# Reading a nanobody interface on a VOC-family protein, mutation by mutation

W110 is the residue to find first on this target. It is a broad aromatic surface on a strand, with H6 and Y63 close by, and a binder needs something to lay against it. The target is a VOC family protein from Euryarchaeota, possibly one domain of a longer chain. Around W110 the site is mixed: greasy patches (V83, L84, V85, M88, V90), charges (E8, R82, K100) and a loop running F54, N55, P56, I57.

Target sequence: MSAIVHFEIFCEQEERASKFYAELFGWKIERIPGTKYWNINTQEGAAGGLTHRFNPIQKIINYFGVPSVSKACSRVEELGGRVLVPRMAVAGAGYYALCKDSEGNIFGLWEEDPEAWHQALL

The binder is a nanobody, numbered sequentially along the chain shown, not by an antibody scheme.

Starting nanobody: QVQLQESGGGLVQAGGSLRLSCAASRSDLDIIVRNWYRQPPGMQRELVATIFYNGDAYYADSVKGRFTISRDRARNTVYLQMNSLKPEDTGVYYCNANTGFSFGGLGKNYWGQGTQVTVSS

Structure prediction before any mutation:
Amino acid sequence: MSAIVHFEIFCEQEERASKFYAELFGWKIERIPGTKYWNINTQEGAAGGLTHRFNPIQKIINYFGVPSVSKACSRVEELGGRVLVPRMAVAGAGYYALCKDSEGNIFGLWEEDPEAWHQALL
Amino acid sequence: QVQLQESGGGLVQAGGSLRLSCAASRSDLDIIVRNWYRQPPGMQRELVATIFYNGDAYYADSVKGRFTISRDRARNTVYLQMNSLKPEDTGVYYCNANTGFSFGGLGKNYWGQGTQVTVSS
């Protein structure tokens, strides 16, 4: 069964957005040193991230856990969606892809794999 | 490391056309999503167009129907065809490449140095 395993909030001003959600929900939001990415700890449910919007169609992106990103991507295309960013490795953690559903919403796929390593673009 | 080099900017009359090019030094995993941004005089940098790995494109409302982003994978180059140019299109145009919507902050983001586009009345 696939569930939301991660979410990302895109924003114009990271400090402003961070303050908003921290005050509203009490989330612990901390910048990863040396980056422009903030980790969101919700303390319950999926953890998230917060970062600058580089495409105006980005609002909030949910990542769904799947057994295989490759197979899920093929199924996305069969169901009338589009694979926008193909399967990409995150070394030591797994694989992700970015897709568009039949309604035009962008969402992510995630496959956990602790043996994932820098692999060629697929 | 990926280096991006813009070309094709210049001075053009309103209603004219220009084609910008952005050559990447390599076809790396870090350059899956390609973008064009512009910075109008005295304003902040804004997205103009995006092209995803599969070739799907996205445009800012202000340029839809006039601008076309395209990619030549063999030359590691993206283009911005700009037609029906208006004075409001004046600005420094930057190309950008990134790994997309990276999970957990692992994405990379590369910028060119910019090319000036000036549209006169």
């Amino acid at each position: 069964m696939s569930a939301i395993v991660h979410f990302e909030i895109f924003c114009e001003q990271e400090e402003r957005a961070s303050k908003f959600y921290a005050e509203l929900f009490g989330w612990k939001i901390e910048r990863i040193p040396g980056t422009k990415y903030w980790n969101i700890n919700t303390q319950e449910g999926a953890a998230g991230g917060l970062t600058h919007r580089f495409n105006p169609i980005q609002k909030i992106i949910n990542y769904f856990g799947v057994p295989s990103v490759s197979k899920a991507c093929s199924r996305v295309e069969e169901l009338g969606g589009r694979v926008l960013v193909p399967r990409m490795a995150v070394a030591g953690a797994g694989y992700y892809a970015l897709c568009k559903d039949s309604e035009g919403n962008i969402f992510g796929l995630w496959e956990e794999d602790p043996e994932a390593w820098h692999q060629a673009l697929l | 490391q990926v280096q991006l080099q813009e070309s094709g900017g210049g001075l053009v009359q309103a209603g004219g056309s220009l084609r910008l090019s952005c050559a990447a030094s390599r076809s790396d995993l870090d350059i899956i999503v390609r973008n064009w941004y512009r910075q109008p005089p005295g304003m902040q940098r804004e997205l103009v167009a995006t092209i995803f790995y599969n070739g799907d494109a996205y445009y800012a409302d202000s340029v839809k129907g006039r601008f076309t982003i395209s990619r030549d994978r063999a030359r590691n180059t993206v283009y911005l065809q700009m037609n029906s140019l208006k004075p409001e299109d004046t600005g420094v145009y930057y190309c950008n490449a990134n790994t997309g919507f990276s999970f957990g902050g692992l994405g990379k983001n590369y910028w060119g140095q910019g090319t000036q586009v000036t549209v006169s009345s």

In the starting model, CDR3 of the binder puts F103 against H6, Y63 and W110, and L106 against V90. CDR2 runs along the R82 to P86 strand edge: D56 forms a salt bridge with R82, F52 covers L84, and N54 bonds to the backbone of V83. CDR1 adds L29 and I32 near the target's C-terminal end.

All structures here are computed, and so is the direction of every binding change; no measurement has confirmed any of it. Each candidate is compared with the template, meaning the best design so far. Try guessing each result before reading on.

## 1. F52M/D56S

Both mutations sit in CDR2. F52 rests on target L84, while D56 pairs with R82 and also touches L84. M52 keeps a greasy side chain but loses the ring; S56 loses the negative charge.

The candidate comes out far behind in the prediction, and the template stays. The model finds no reliable placement, so there are no new contacts to read. Losing the charge opposite R82 is a likely contributor, though the two mutations can't be separated.

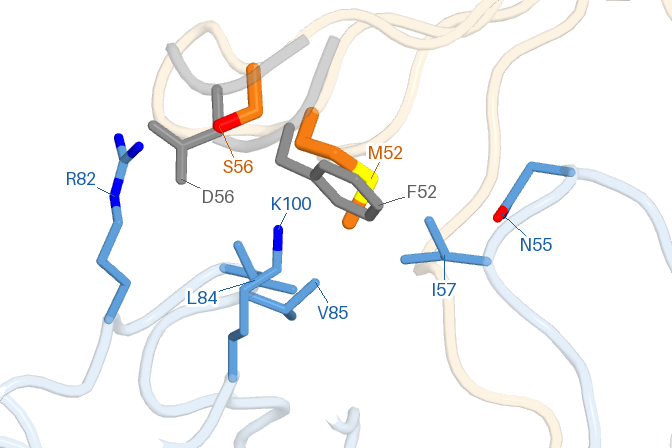
Close-up of L106V's neighbour in CDR2, F52M/D56S, with the old side chains in gray, the new ones in orange and target residues including R82, L84 and I57 in blue. Only one of the repeated predictions is pictured each time, with dashes for its possible hydrogen bonds; some don't hold up in repeat predictions, and the text doesn't count them.

## 2. Y58R/L106V

Y58, in CDR2, lies against target I57. L106, in CDR3, lies against V90. The first mutation swaps an aromatic ring for a long positive chain; the second only trims a greasy one.

This one also lands far behind in the prediction, so the template is unchanged. Again no dependable pose emerges. A charged R58 is probably a poor match for greasy I57, but the share owed to each mutation is unknown.

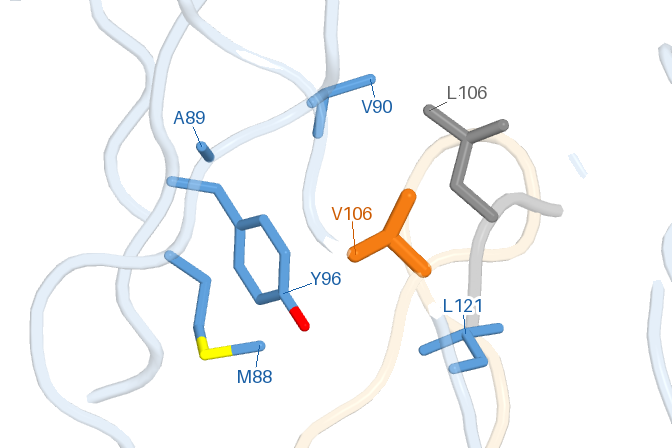
Close-up of L106V, with target residues V90, M88 and Y96 among those drawn.

## 3. D56T/F103S

D56 is the salt-bridge partner of R82. F103, in CDR3, is the ring set against H6, Y63 and W110. T56 is uncharged, and S103 is small and polar.

The prediction puts the candidate far behind, and the template holds. The model can't place the binder with confidence. S103 has too little surface to replace a ring beside W110, which may explain part of the drop.

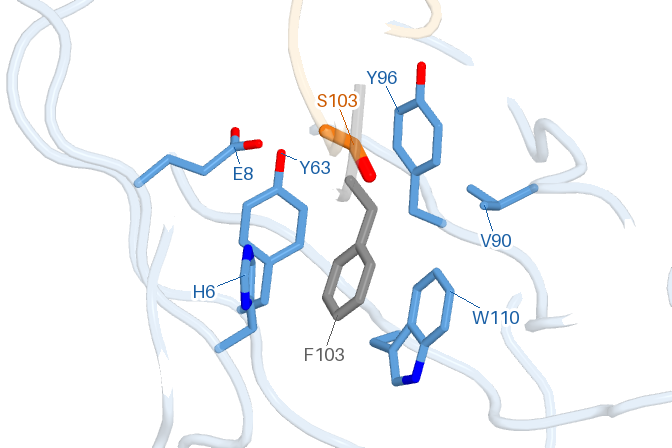
Close-up of F103S, with target residues H6, Y63 and W110 among those drawn.

## 4. Y53V/N54M

These are neighbours in CDR2. Y53 shares a backbone-to-backbone H-bond with L84 and touches P86. N54 uses its side chain to bond to the backbone of V83, and it also contacts V83 and L84. Both mutations make the loop greasier.

The candidate comes out level with the template in the prediction, so it is not carried forward. V53 meets V85 and P86, while M54 covers V83, L84 and P86 and takes up a backbone bond with L84. In CDR1, L29 loses H118 and A120, and I32 loses M88. Greasy contacts gained in one loop may be offset by those lost in the other.

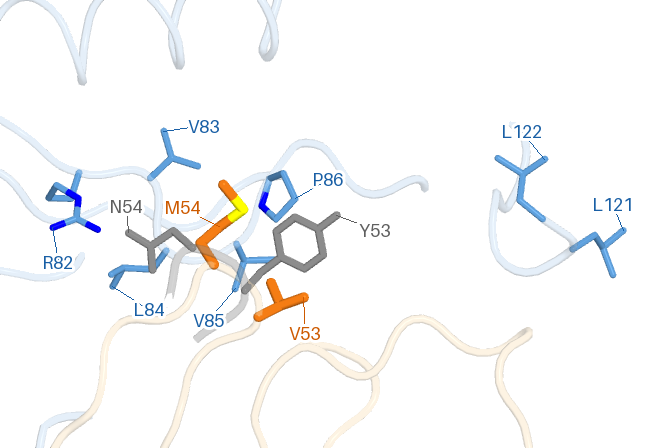
Close-up of Y53V/N54M, with target residues V83, L84, V85 and P86 among those drawn.

## 5. F52R/D56N

The same CDR2 pair as in the first candidate gets different replacements. F52 covers L84 and D56 holds R82. R52 brings a positive charge, and N56 keeps roughly the size of D but not its charge.

It falls far behind in the prediction, and the template stays. No trustworthy pose is available. The candidate adds a positive charge near R82 while removing the negative one, a plausible source of repulsion.

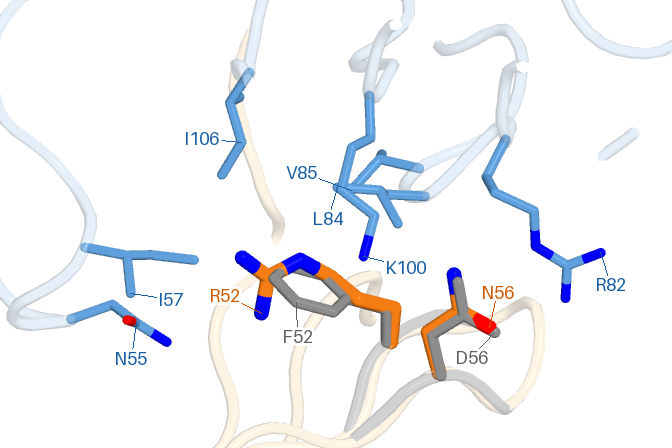
Close-up of F52R/D56N, laid onto the earlier design's pose, with target residues R82, L84 and I57 among those drawn.

## 6. F103Y/L106P

Both mutations are in CDR3. F103 touches H6, Y63 and W110; L106 touches V90. Y103 retains the ring and adds a hydroxyl, while P106 is more rigid than L.

The candidate comes out ahead in the prediction and becomes the new template. Y103 keeps all three partners and adds Y96. P106 leaves V90 for Y37. Nearby, F101 reaches I57, and the backbone of G104 bonds to E8. Keeping an aromatic ring among aromatic neighbours probably helps, but the contribution of P106 is not isolated.

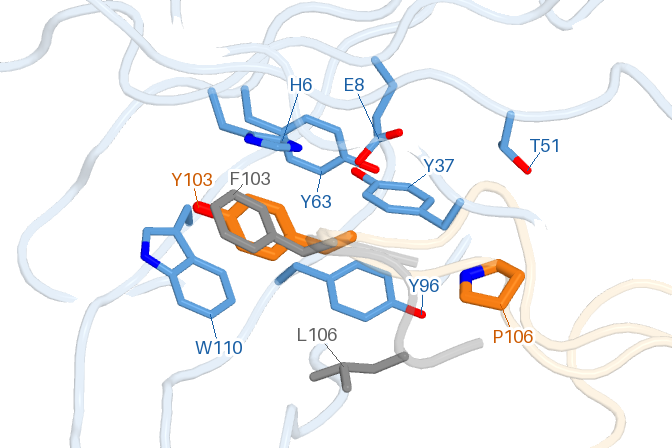
Close-up of F103Y/L106P, with target residues H6, Y63, Y96 and W110 among those drawn.

## 7. N54F/Y103L

N54 bonds through its side chain to the backbone of V83 and touches V83 and L84. Y103 is the ring against H6, Y63, Y96 and W110. F54 is large and greasy; L103 is greasy but not aromatic.

The prediction places this candidate behind, so the template stays. L103 still reaches all four of its partners. F54 touches V83 and P86 without the old H-bond, and G104 loses its backbone bond to E8. The missing polar bonds are a reasonable suspect.

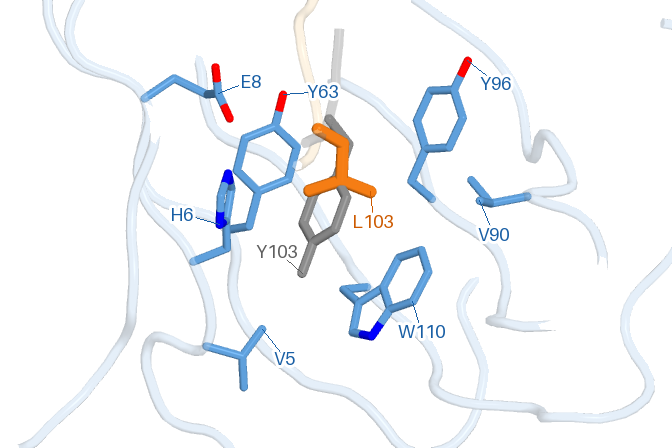
Close-up of Y103L, with target residues H6, Y63, Y96 and W110 among those drawn.

## 8. S102Y/G105W

In CDR3, S102 makes a backbone H-bond to Y63, and G105 only grazes E8 and Y37. Both mutations put a large ring where there was little or no side chain.

The result is far behind in the prediction, with no change of template. Y102 finds V90 and Y96 but gives up the bond to Y63, and W105 makes only marginal contact with Y37 and V90. Two bulky rings may simply be too much for this part of the loop.

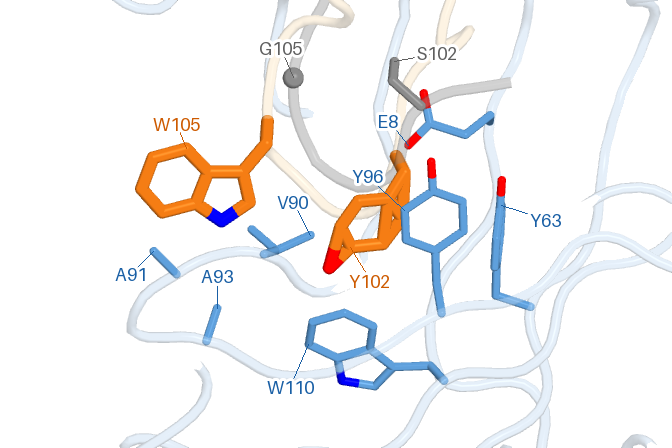
Close-up of S102Y/G105W, with target residues Y63, V90 and Y96 among those drawn.

## 9. L29Y/T50D

L29, in CDR1, touches Q119, A120 and L121. T50, in CDR2, has an H-bond to N55. Y29 is larger and partly polar; D50 introduces a negative charge.

The candidate comes out far behind in the prediction, and the template is kept. With no confident placement, the contacts don't explain the result or show which mutation matters more.

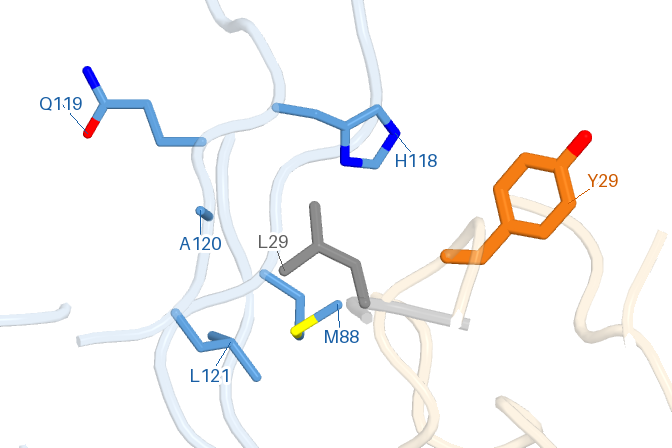
Close-up of L29Y, laid onto the earlier design's pose, with target residues Q119, A120 and L121 among those drawn.

## 10. I31R/P106R

I31, in CDR1, has no steady partner on the target. P106, in CDR3, touches Y37. Each becomes a long, positively charged side chain.

This candidate comes out ahead in the prediction and is the new template. R31 lies along P86 and M88 and bonds to the backbone of R87; R106 contacts V90 and bonds to the backbone of A91. The whole pose shifts: F101 trades I57 for Y63 and V90, T99 meets L122, and N54 loses its bond to V83 and its contact with L84. Long side chains that can both reach and H-bond plausibly suit these exposed backbone positions.

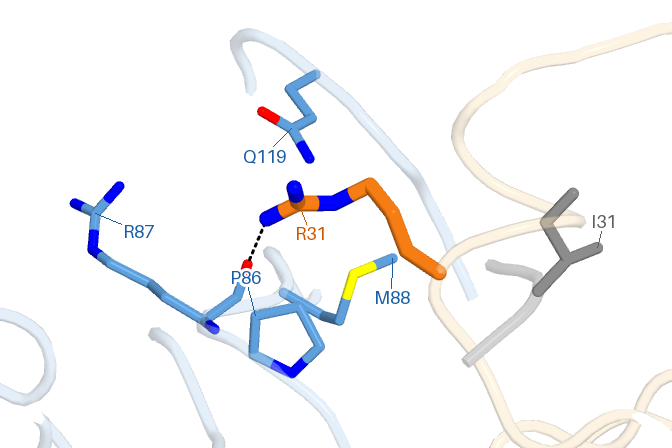
Close-up of I31R, with the old binder laid onto the new pose and target residues P86, R87, M88 and Q119 drawn.

## 11. I32V/N54W

I32, in CDR1, touches M88. N54, after the shift, touches only V83. V32 is a slight trim, and W54 is a very large addition.

It drops far behind in the prediction, and the template stays. Yet V32 still meets M88, and W54 touches R82 and V83 and gains a backbone bond to R82. The one listed loss is an H-bond from the binder's Y58 to target K100. These contacts don't account for so large a fall.

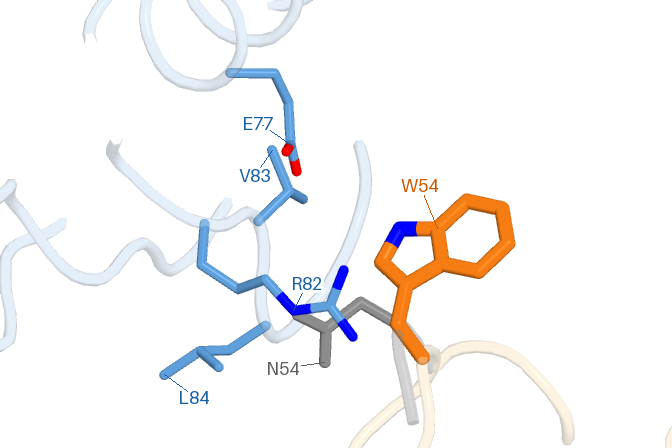
Close-up of N54W, with target residues R82, V83 and L84 among those drawn.

## 12. S102P/G104R

S102 makes a backbone H-bond to E8 and touches Y37. G104 only grazes I32 and Y37 of the target. P102 is greasier and stiffer, while R104 gives a bare position a long, charged chain.

The candidate comes out ahead in the prediction and becomes the template. P102 now contacts E8, F10, Y37 and T51, and R104 settles against I32 and Y37. The extra surface covered is the likely benefit, shared between the two mutations.

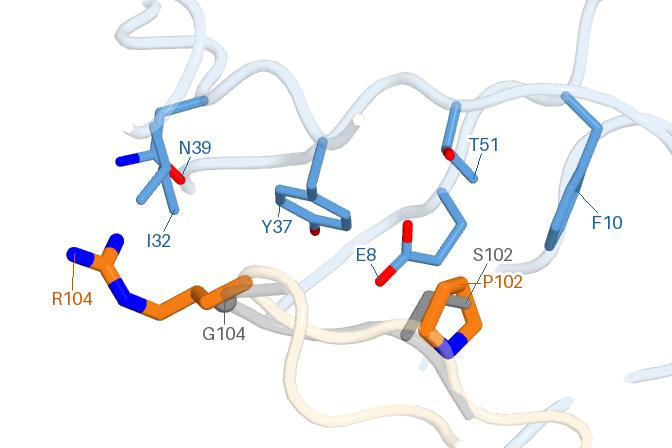
Close-up of S102P/G104R, with target residues E8, F10, I32, Y37 and T51 among those drawn.

## 13. F52Y/R106D

F52 touches I57 and L84. R106 bonds through its side chain to the backbone of A91. Y52 adds a hydroxyl to the ring; D106 is short and reverses the charge.

The candidate is far behind in the prediction, so the template remains. Y52 keeps L84 but not I57, and D106 touches V90 without the A91 bond. Y58 gains N55 and P56, but Y103 loses its backbone bond to E8 and R104 loses I32 and Y37. D106 is probably too short to do R106's job.

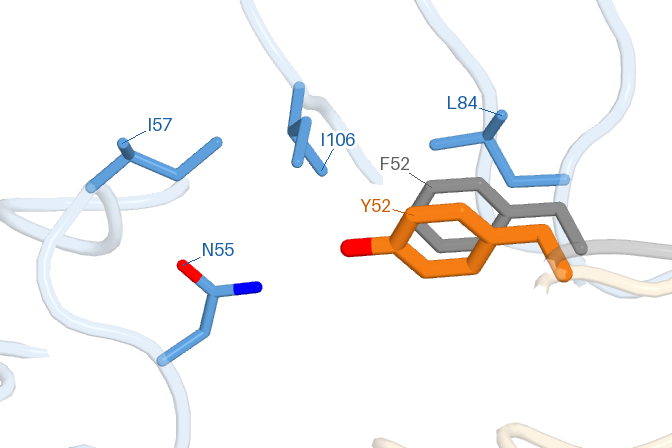
Close-up of F52Y, with target residues N55, I57 and L84 among those drawn.

## 14. P102A/R106L

P102 touches E8, F10, Y37 and T51, and R106 bonds to the backbone of A91. A102 is smaller, and L106 can't form a side-chain H-bond.

The prediction has it behind, and the template stays. A102 keeps F10 and Y37 and gains a backbone bond to E8, but loses T51. L106 turns to V90. R104 again loses I32 and Y37, while Y103 gains W110 and N109 gains F54. Less surface at 102 and one less polar bond at 106 fit the result.

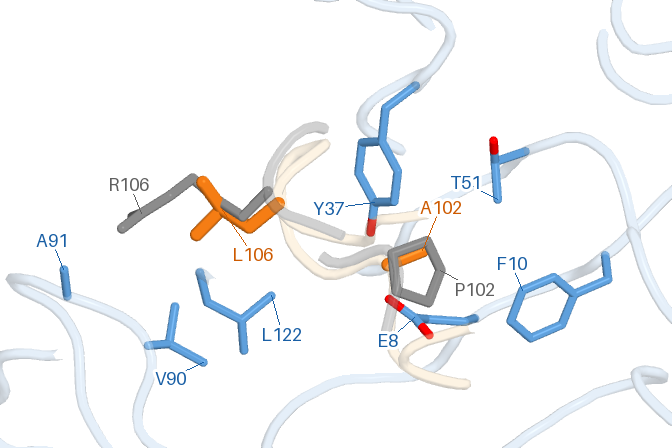
Close-up of P102A/R106L, with target residues F10, Y37, T51, V90 and A91 among those drawn.

## 15. D28N/Y103K

D28, in CDR1, has no steady partner. Y103 touches H6 and makes a backbone bond to E8. N28 removes a charge; K103 replaces a ring with a flexible, charged chain.

The candidate comes out far behind in the prediction, leaving the template alone. N28 bonds to the backbone of Q119 and touches L121, and F101, R106 and K108 all gain contacts at L121 or L122. K103 keeps H6 only, and R104 loses I32 and Y37. The lost ring at 103 is a plausible cause, since the new contacts elsewhere don't compensate.

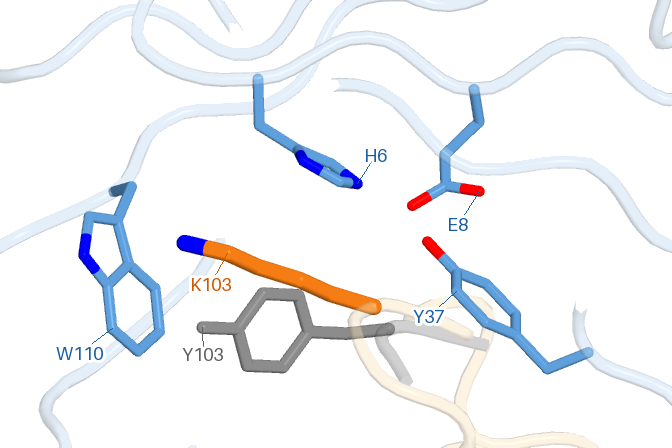
Close-up of Y103K, with target residues H6, E8, Y37 and W110 drawn.

## 16. I32M/T99S

I32 touches M88, and T99 makes a backbone H-bond to Y96. Both mutations are mild: greasy for greasy, and small polar for small polar.

The two designs come out level in the prediction, so the template is retained. M32 still meets M88, and S99 keeps its backbone bond. Y58 gains P56, F101 gains H6 and Y103 gains V90, while L47 loses P56. Similar chemistry giving a similar result is the simplest reading.

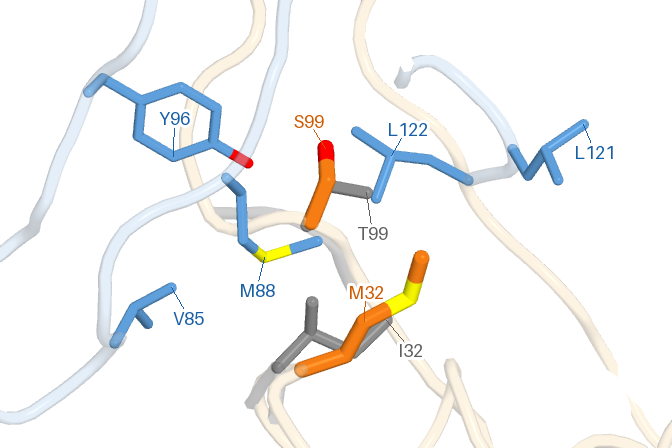
Close-up of I32M/T99S, with target residues M88 and Y96 among those drawn.

## 17. D56E/G100R

D56 forms the salt bridge with R82 and touches R82 and L84. The binder's G100 only grazes Y63 and L98. E56 keeps the charge on a longer chain, and R100 adds a large charged one.

The candidate lands far behind in the prediction, and the template stands. E56 holds R82 and also pairs with target K100, while R100 touches L98. However, P102 loses T51, and R104 loses I32 and Y37. The bulk of R100 may disturb the CDR3 loop, although E56 can't be ruled out.

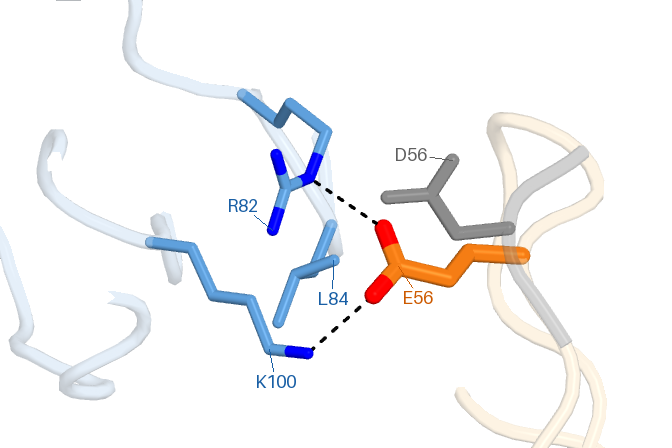
Close-up of D56E, with target residues R82, L84 and K100 drawn.

## What this target wants from a binder

The best design overall is the S102P/G104R candidate, predicted to be far ahead of the starting nanobody.

Final nanobody: QVQLQESGGGLVQAGGSLRLSCAASRSDLDRIVRNWYRQPPGMQRELVATIFYNGDAYYADSVKGRFTISRDRARNTVYLQMNSLKPEDTGVYYCNANTGFPYRGRGKNYWGQGTQVTVSS

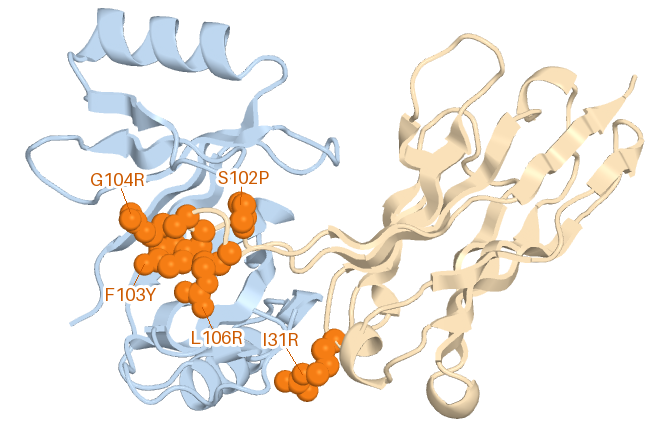
The whole final complex, with the target in pale blue, the binder in pale orange and the side chains that differ from the start as orange spheres.

Every candidate carried two mutations, so these lessons are about what the predictions favor, not proven single effects.

At 56, they favor D opposite R82. S, T, N and even E all came out far behind, so charge alone may not be enough. At 52, F against L84 and I57 outlasted M, R and Y. At 103, an aromatic ring is the safest choice near H6 and W110: Y was in a winning pair, while L, S and K were all in losing ones.

CDR3 position 102 favors P over S, A or Y, and 104 benefits from R reaching I32 and Y37. Position 106 is subtler. P and then R appeared in winning pairs, with R bonding to the backbone of A91, whereas V, D and a return to L did not hold up. In CDR1, R31 finds a similar backbone partner at R87.

Some positions look tolerant: M at 32 and S at 99 together changed nothing noticeable, nor did V53 with M54. Be wary of big rings at 54, 102 and 105, of a bulky charge at 100, and of any mutation that swaps the charge facing R82 for a neutral or positive group. And don't simply tally contacts, because several candidates gained some and still fell behind.